Side-chain swaps in a nanobody designed against a DUF3006 protein

The target was a DUF3006 domain-containing protein from Coriobacteriales, or possibly one domain of it. The site centred on a helical stretch near its C-terminus. All structures and binding effects described here were computed rather than measured, and they may be mistaken.

Target sequence: MRGIVDRIEEGYAVVEHDDLTFSDIPLRELSPEIAQGDCIHLVDGRWTIDRNRTESRKRHITEKMRQLFRES

Starting nanobody (VHH): QVQLVETGGGLVQAGGSLRLSCAASGRIDRKLHFAWFRQAPGTEREFVALILSNGYASYADSVKGRFVISRDNDKNMAYLQMNSLKSEDTAIYYCGAMELASLFSLGSRDRRVYWGQGTQVTVSS

A model of the two together, with the target as the first chain:
């Protein structure tokens, strides 16, 4: 099961899953470094940051942002 | 509308440090993402660093390990700590800010981009 952190609330993260459903996951069940935009997946019953997917998405977002700033 | 004011530029010897600040003020309706660009005479404006509203930062290869971008969301401030300065870092540094509702709406017509007037950084050898 996979998801992307949509936003951080007080005590939990709102996570959007591939099937477009949402879950509230307590922050104590997530890595302390968890942030909006992190990709997470369930590994052996534990939510884990999918670092490869997160990095790929981060690269895409920052490349787009650089382009948008440059064009302005 | 949003106004950006850069401070902290100046003259510094090679190997030295400076800290640039960018203050955003005015009517800010959405989350701000900050960037620093720089331009030396006779060159194109060059990307230096950016920091998203969620704290994620990205850097140009030429400054990685020497420059650190940070932000204070409560004050709508961004900072650029510049260490180990070199003569090739001499430029006018411009703060940019992009107003977006969400990181997932980068193509949105609602995005707004603002630029400051720039601050001069001069690194003497």
């Amino acid at each position: 099961m996979r998801g992307i952190v949509d936003r951080i609330e007080e005590g939990y993260a709102v996570v959007e899953h591939d099937d477009l459903t949402f879950s509230d996951i307590p922050l104590r069940e997530l890595s302390p470094e968890i942030a909006q935009g992190d990709c997470i997946h369930l590994v052996d019953g534990r939510w884990t940051i999918d670092r490869n997917r997160t990095e790929s998405r981060k690269r895409h977002i920052t490349e787009k942002m650089r382009q948008l700033f440059r064009e302005s | 509308q949003v106004q950006l004011v850069e401070t902290g530029g100046g003259l510094v010897q090679a190997g030295g440090s400076l800290r640039l600040s960018c203050a955003a003020s005015g009517r800010i309706d959405r989350k701000l993402h900050f960037a620093w660009f720089r331009q030396a005479p006779g060159t194109e404006r060059e990307f230096v660093a950016l920091i998203l509203s969620n704290g994620y930062a990205s850097y140009a290869d030429s400054v990685k390990g020497r420059f650190v971008i940070s932000r204070d969301n409560d004050k709508n401030m961004a900072y650029l700590q510049m260490n180990s300065l070199k003569s090739e870092d001499t430029a006018i540094y411009y703060c940019g800010a992009m107003e977006l509702a969400s990181l997932f709406s980068l193509g949105s017509r609602d995005r707004r981009v603002y630029w400051g007037q720039g601050t001069q950084v001069t690194v003497s050898s």

Residues are numbered sequentially along each chain, not by an antibody scheme. At the start, binder His33, Leu50, Leu52, Met98, Leu100 and Leu106 gathered around target Met65, while binder Ala35, Phe37, Met98, Val113 and Trp115 surrounded target Phe69. In CDR2, Tyr56 lay against target Lys58 and Asn54 hydrogen-bonded to the backbone of target Gln36. In each round, a script chose swaps and applied them to the best design so far, called the baseline.

1. A97K/V113Q, both in CDR3, had a strongly negative predicted effect. Binder Ala97 had grazed target Phe69, and Val113 had rested on target Phe69 and Ser72. The variant could not be placed reliably, so its contacts were unknown. Charged and polar groups may have been poor neighbours for the aromatic ring. The starting design remained the baseline.

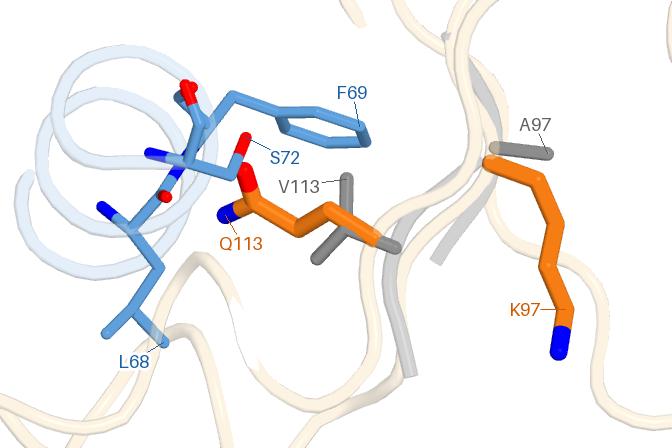
V113Q and A97K laid onto the earlier pose near target Leu68, Phe69 and Ser72, with old side chains gray, new ones orange and target residues blue. In every panel, a dashed line is a polar contact in that particular model; a bond that most other predictions lack is treated as absent in the text.

2. With H33Y/R111Y/V113I, predicted affinity increased. In CDR1, Tyr33 kept the histidine's contact with target Met65 and added Ile61. In CDR3, Tyr111 reached target Lys64 as well as Leu68, and Ile113 covered target Leu68 and Phe69 where valine had met Phe69 and Ser72. Broader nonpolar coverage of the helix probably helped, although no swap was tested alone. All three were carried forward.

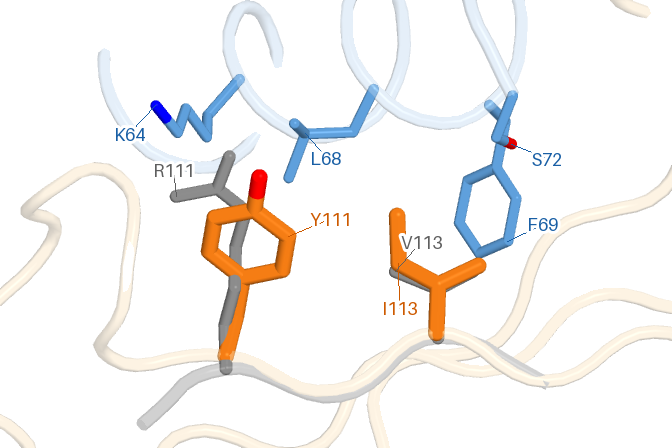
V113I and R111Y with target Lys64, Leu68, Phe69 and Ser72, the old binder laid onto the new pose.

3. Y33F/S108R/Y111S came out behind in the prediction and was dropped. Lacking the hydroxyl, binder Phe33 held target Met65 but no longer Ile61. In CDR3, Ser111 only brushed target Leu68, where tyrosine had covered Lys64 and Leu68, and Arg108 found no lasting partner. Thinner packing along the helix was a plausible cause.

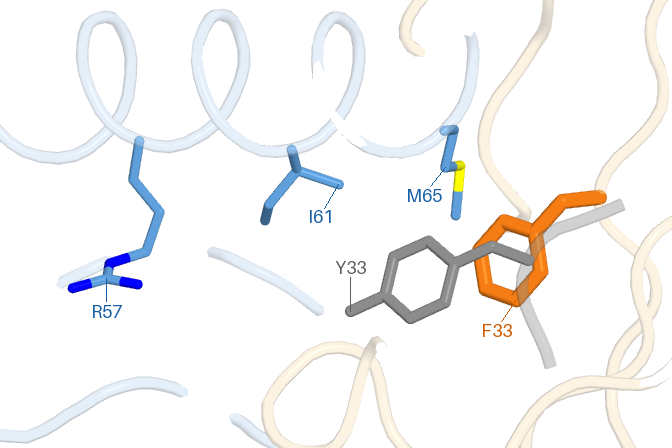
Y33F beside target Arg57, Ile61 and Met65.

4. The CDR3 pair G96S/L103V was predicted to diminish binding. Binder Leu103 had lain against target Ile4, Asp6 and Glu16, with its backbone hydrogen-bonded to Glu16 and Arg57. The shorter, β-branched valine met only target Ile61. Binder Ser96 made fuller contact with target Phe69 than glycine had, but framework Trp115 lost that ring. The losses apparently outweighed the gain, and the baseline stood.

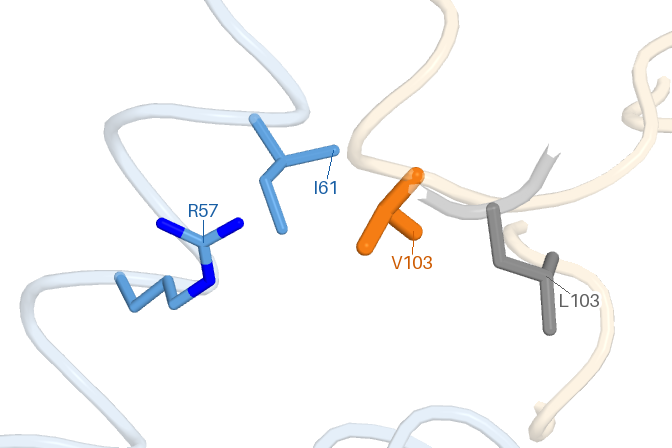
L103V with target Arg57 and Ile61, the old binder laid onto the new pose.

5. F34L/L50V/L103E scored below the baseline in the prediction and was not kept. Contacts at binder positions 34 (CDR1) and 50 (CDR2) were unchanged. Glu103 preserved the backbone hydrogen bonds and formed a salt bridge with target Arg57, but brought its negative charge close to target Asp6. Binder Ala35 and Met98 also let go of target Phe69. Either the repulsion or the lost packing could have offset the new ion pair.

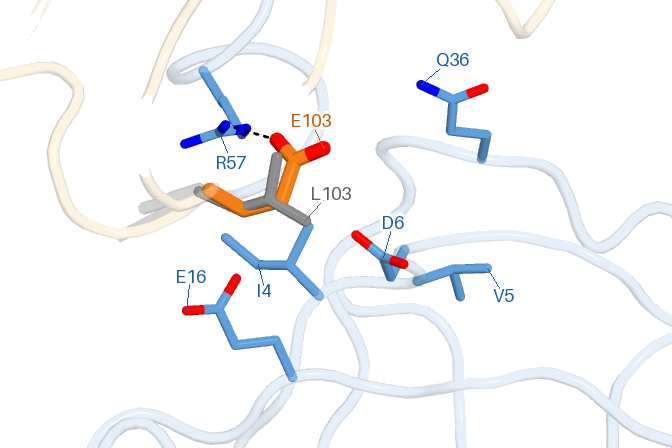
L103E among target Ile4, Asp6, Glu16 and Arg57.

6. For R30G/F104S, the predicted effect was positive. Gly30 in CDR1 gave up a salt bridge to target Glu16. In CDR3, Phe104 had spread over target Arg2 to Ile4 and Glu16 to Asp18, whereas serine hydrogen-bonded to Glu16 and the His17 backbone. Binder Lys31 gained a salt bridge with target Asp6. A small hydroxyl side chain may have suited this largely polar patch better than a ring. The variant became the baseline.

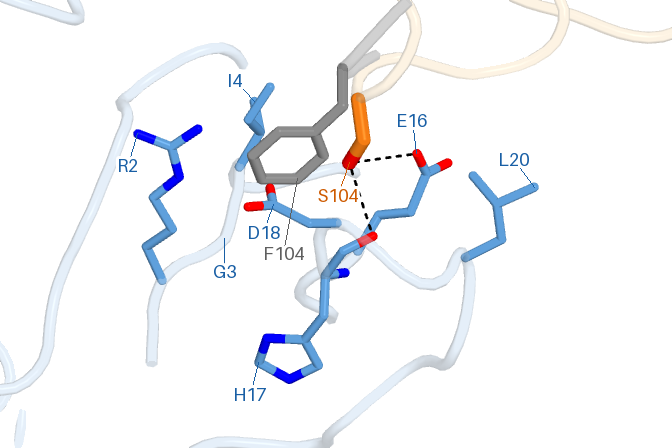
F104S with target Arg2, Ile4, Glu16, His17 and Asp18.

7. Predicted affinity decreased with L52P/Y111S. Leu52 in CDR2 had leaned on target Lys58 and Ile61, but proline merely skimmed target Thr62. Binder Ser111 lost the tyrosine's contact with target Leu68. Both swaps removed side-chain bulk from the helix face, which probably accounted for the decline, and neither was retained.

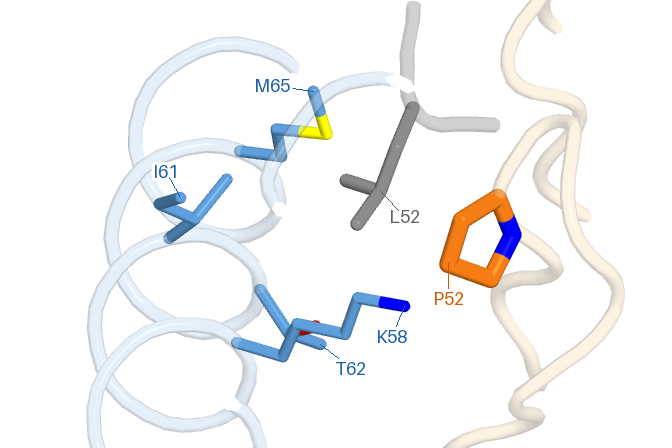
L52P near target Lys58, Ile61, Thr62 and Met65.

8. G96S/Y114F, in CDR3, fell behind the baseline in the prediction and was discarded. Binder Ser96 again pressed on target Phe69, while Phe114 lost the tyrosine's faint contact with it. The pose shifted, and binder Lys31 parted from target Asp6. Because round 4 also included G96S, serine may have crowded this spot, though it was never tried alone.

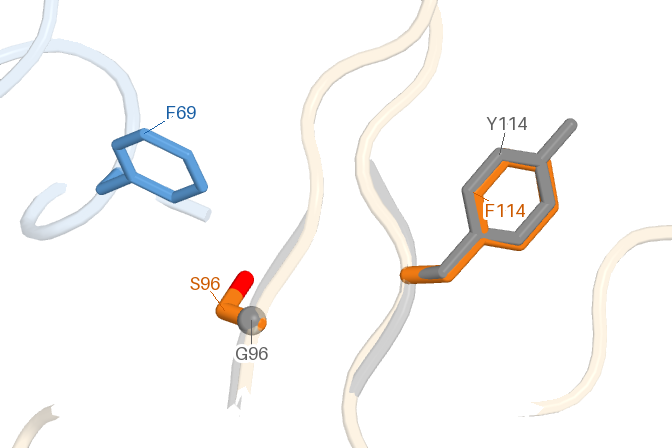
G96S and Y114F with target Phe69, the old binder laid onto the new pose.

9. K31P/L52F/N54D was predicted to boost binding greatly. In CDR2, Asp54 traded the asparagine's hydrogen bonds with target Gln36 for a salt bridge to target Lys58 and contact with target Ala35, despite the like charge of target Asp38 nearby. Phe52 kept the leucine's partners, target Lys58 and Ile61. Pro31 in CDR1 surrendered the links to target Asp6, and in the shifted pose binder Tyr33 hydrogen-bonded to target Gln36. The new ion pair, a stiffer CDR1 and the repositioning could each have contributed. All three swaps entered the baseline.

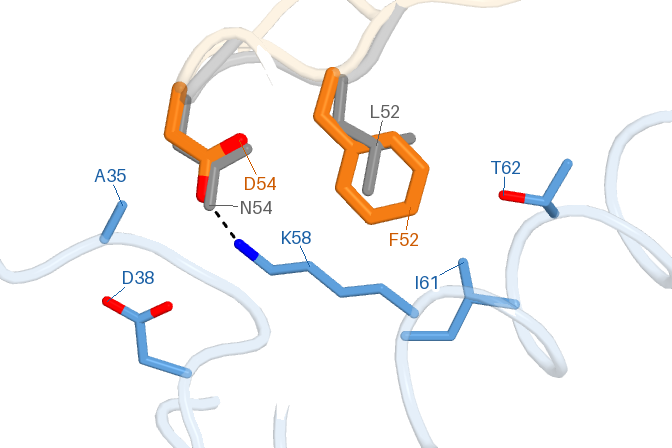
L52F and N54D with target Ala35, Asp38, Lys58 and Ile61, the old binder laid onto the new pose.

10. Y33P/A97D scored far below the baseline in the prediction and was set aside. Binder Pro33 touched target Ile61 but lost the tyrosine's hydrogen bond to Gln36 and its packing on Met65. Asp97 placed a charge, with no steady target partner, where alanine had bordered target Phe69. The pose moved and binder Ala35 and Leu50 left that ring, suggesting a disturbed hydrophobic centre.

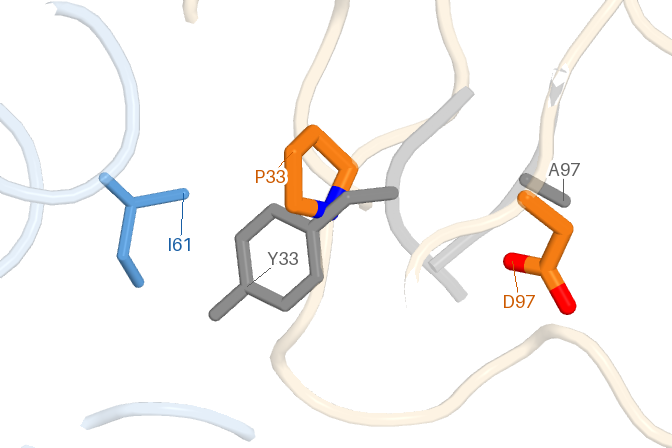
Y33P and A97D with target Ile61, the old binder laid onto the new pose.

11. A101P/D110G, both in CDR3, came out ahead in the prediction and was adopted. Binder Ala101 had made a backbone hydrogen bond to target Gln36, whereas proline only grazed target Arg7 and Gln36. Position 110 had no steady contact before or after. The contacts did not explain the gain, although an effect on loop conformation was possible.

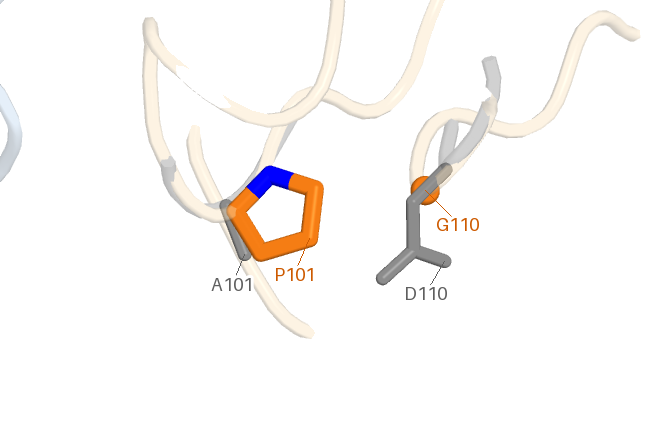
A101P and D110G, with no target residue near enough to be drawn.

12. With the CDR3 swaps S102G/S104T/I113V, predicted affinity decreased sharply. Gly102 lost the serine's contact with target Arg7. Binder Ser104, which by now hydrogen-bonded to target Asp6, gave way to a threonine that engaged target Ile4 and Glu16 in a shifted pose. Val113, one carbon smaller than isoleucine, kept target Phe69 but not Leu68 or Ser72. CDR3 seemed to have loosened on both strand and helix, and the baseline was unchanged.

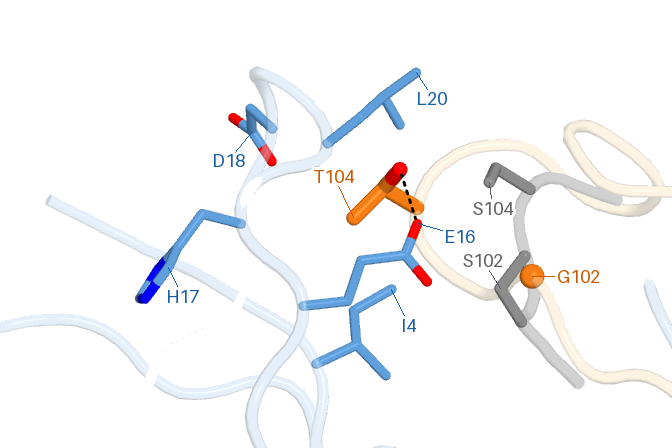
S104T and S102G with target Ile4, Glu16, His17 and Asp18, the old binder laid onto the new pose.

13. The predicted effect of Y56W/I113W was strongly negative, and both swaps were dropped. Trp56 in CDR2 made only glancing contact with target Lys58, on which tyrosine had rested. Binder Trp113 met target Met65 and Leu68 but abandoned Phe69 and Ser72, and binder Leu50 also lost Phe69. The indole rings were perhaps too bulky to fit as the earlier side chains had.

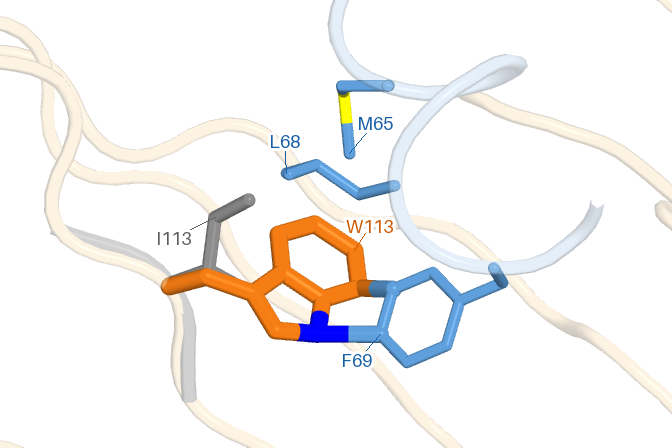
I113W with target Met65, Leu68 and Phe69, the old binder laid onto the new pose.

14. L50I/Y56L/S104T came out far behind in the prediction and was not carried forward. In CDR2, Ile50 and Leu56 kept their predecessors' partners. Binder Thr104 retained the hydrogen bonds to target Asp6 and added one to Glu16, while binder Leu106 lost target Met65. These modest changes did not account for so large a drop.

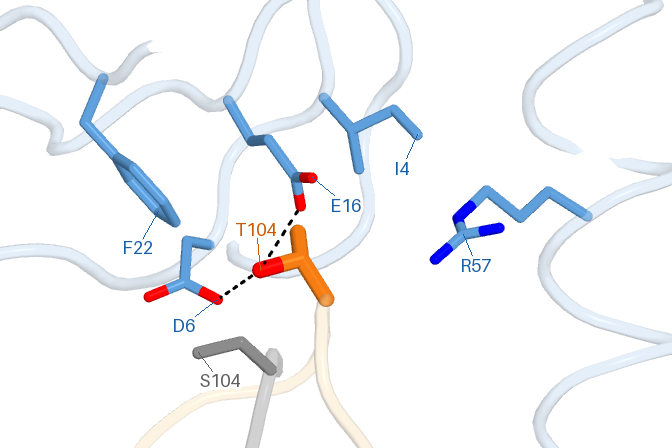
S104T with target Ile4, Asp6, Glu16, Phe22 and Arg57.

15. A97I/P101D/I113Q, all in CDR3, was predicted to diminish binding severely. Neither Ile97 nor Asp101 kept even the light contacts of the earlier residues, and Gln113 held target Leu68 without Phe69 or Ser72. As the pose changed, binder Tyr33 lost target Gln36. A polar amide at position 113 probably matched the nonpolar patch poorly, consistent with round 1. The baseline stayed.

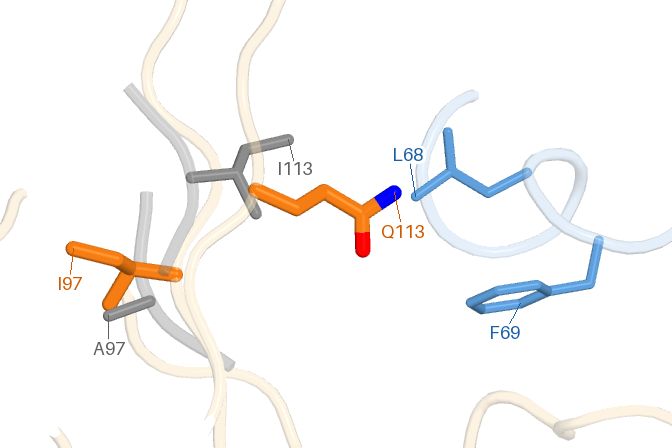
I113Q and A97I with target Leu68 and Phe69, the old binder laid onto the new pose.

16. In the prediction, P31S/P101V/L106I scored far below the baseline, which was retained. Binder Ser31 gained a hydrogen bond to target Gln36, but Tyr33 lost its own. Val101 only brushed target Glu16, and Ile106 in CDR3 lay on target His60, Ile61 and Lys64 instead of Met65. Removing two prolines may have relaxed the loops and allowed the accompanying shift in pose.

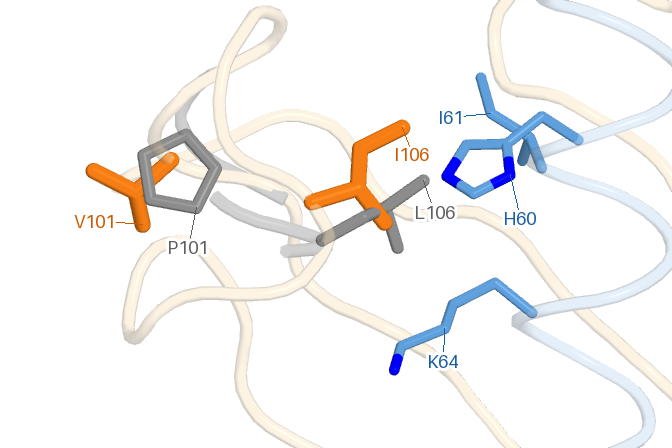
L106I and P101V with target His60, Ile61 and Lys64, the old binder laid onto the new pose.

17. D54E/I113A brought a large decrease in predicted affinity and was rejected. Binder Glu54, a methylene longer than aspartate, paired with target Arg57 instead of Lys58. Ala113 reached only target Leu68, leaving Phe69 and Ser72. The pose shifted and binder Tyr33 again left target Gln36. The acid's reach may have mattered, but the lost packing at position 113 could equally have been responsible.

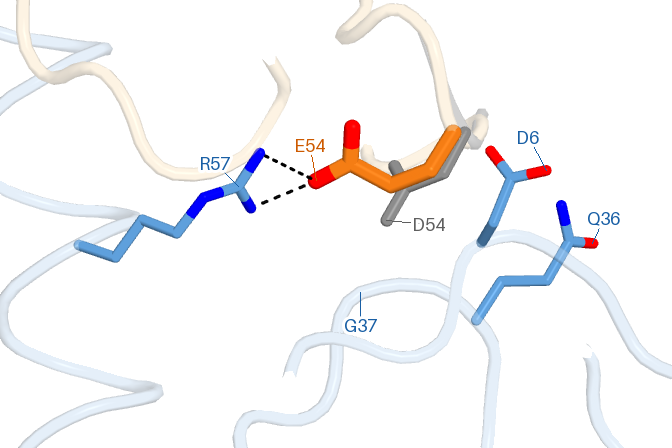
D54E with target Asp6, Gln36, Gly37 and Arg57, the old binder laid onto the new pose.

18. F52G/Y56F/S104D had a large negative predicted effect and was not kept. No dependable pose emerged, so only the old contacts offered clues. Gly52 removed the ring that had covered target Lys58 and Ile61, and Phe56 removed the hydroxyl from another partner of Lys58. Binder Asp104 put an acid where serine had bonded to target Asp6, plausibly causing repulsion.

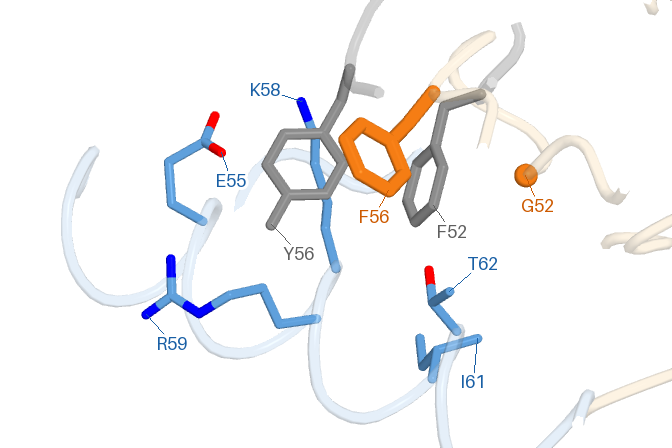
Y56F and F52G with target Glu55, Lys58, Arg59, Ile61 and Thr62.

19. D54H/L100E/L106Q fell far behind in the prediction, leaving the baseline in place. Binder His54 lay against target Gln36 and Gly37 without the salt bridge to Lys58. In CDR3, Glu100 exchanged the leucine's contacts with target Gln36 for a salt bridge to Arg57, and Gln106 left target Met65 for a backbone hydrogen bond to His60. In the altered pose, the new polar links apparently failed to make up for what was lost.

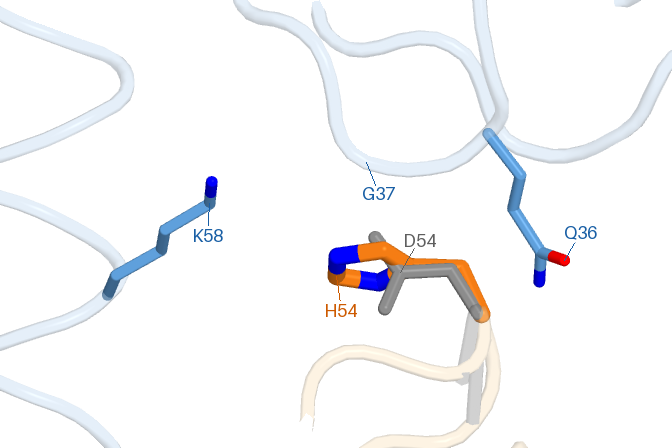
D54H with target Gln36, Gly37 and Lys58, the old binder laid onto the new pose.

The best design overall was the baseline set in round 11, which carried R30G/K31P/H33Y/L52F/N54D/A101P/F104S/D110G/R111Y/V113I. It came out far ahead of the starting nanobody in the prediction, and its interface was modelled with confidence.

Final nanobody: QVQLVETGGGLVQAGGSLRLSCAASGRIDGPLYFAWFRQAPGTEREFVALIFSDGYASYADSVKGRFVISRDNDKNMAYLQMNSLKSEDTAIYYCGAMELPSLSSLGSRGYRIYWGQGTQVTVSS

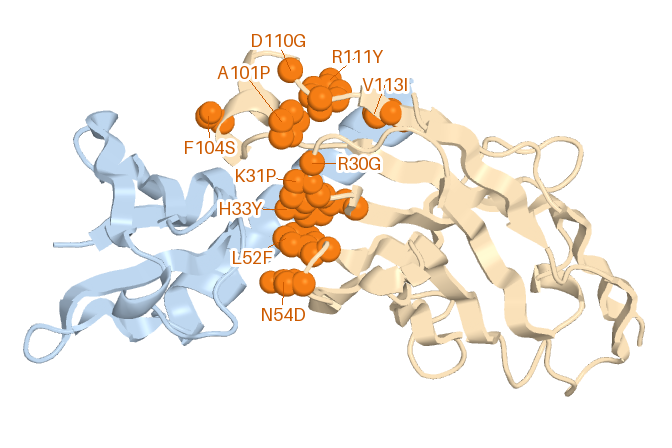
The whole final complex, with the target pale blue, the binder pale orange and side chains that differ from the start shown as orange spheres.

Against this target, the predictions favored a close-fitting nonpolar surface over helix residues Ile61, Met65, Leu68 and Phe69. Binder Tyr33, Ala35, Phe37, Leu50, Phe52, Met98, Leu106, Tyr111, Ile113 and Trp115 supplied it. At position 113, isoleucine spanned target Leu68, Phe69 and Ser72, and every variant that replaced it with a smaller, larger or polar residue fared far worse.

Around that centre, the predictions favored well-placed polar groups: binder Tyr33 hydrogen-bonded to target Gln36, a short acid at 54 joining Tyr56 at target Lys58, and serine at 104 bonded to target Asp6. Leucine at binder position 103 linked the target's strand at Ile4 to its helix at Ile61. Prolines at binder positions 31 and 101 and glycines at 30 and 110 accompanied gains with little direct contact, possibly by shaping the loops.

The predictions disfavored binders with small residues at 52 or 111, serine at 96, larger or charged residues at 97, acids at 103 or 104 near target Asp6, and even conservative changes at 56 or 104. A new salt bridge did not rescue variants that also lost packing on target Met65 or Phe69. Because every round combined swaps, these preferences were inferences from combinations, best supported where several rounds agreed.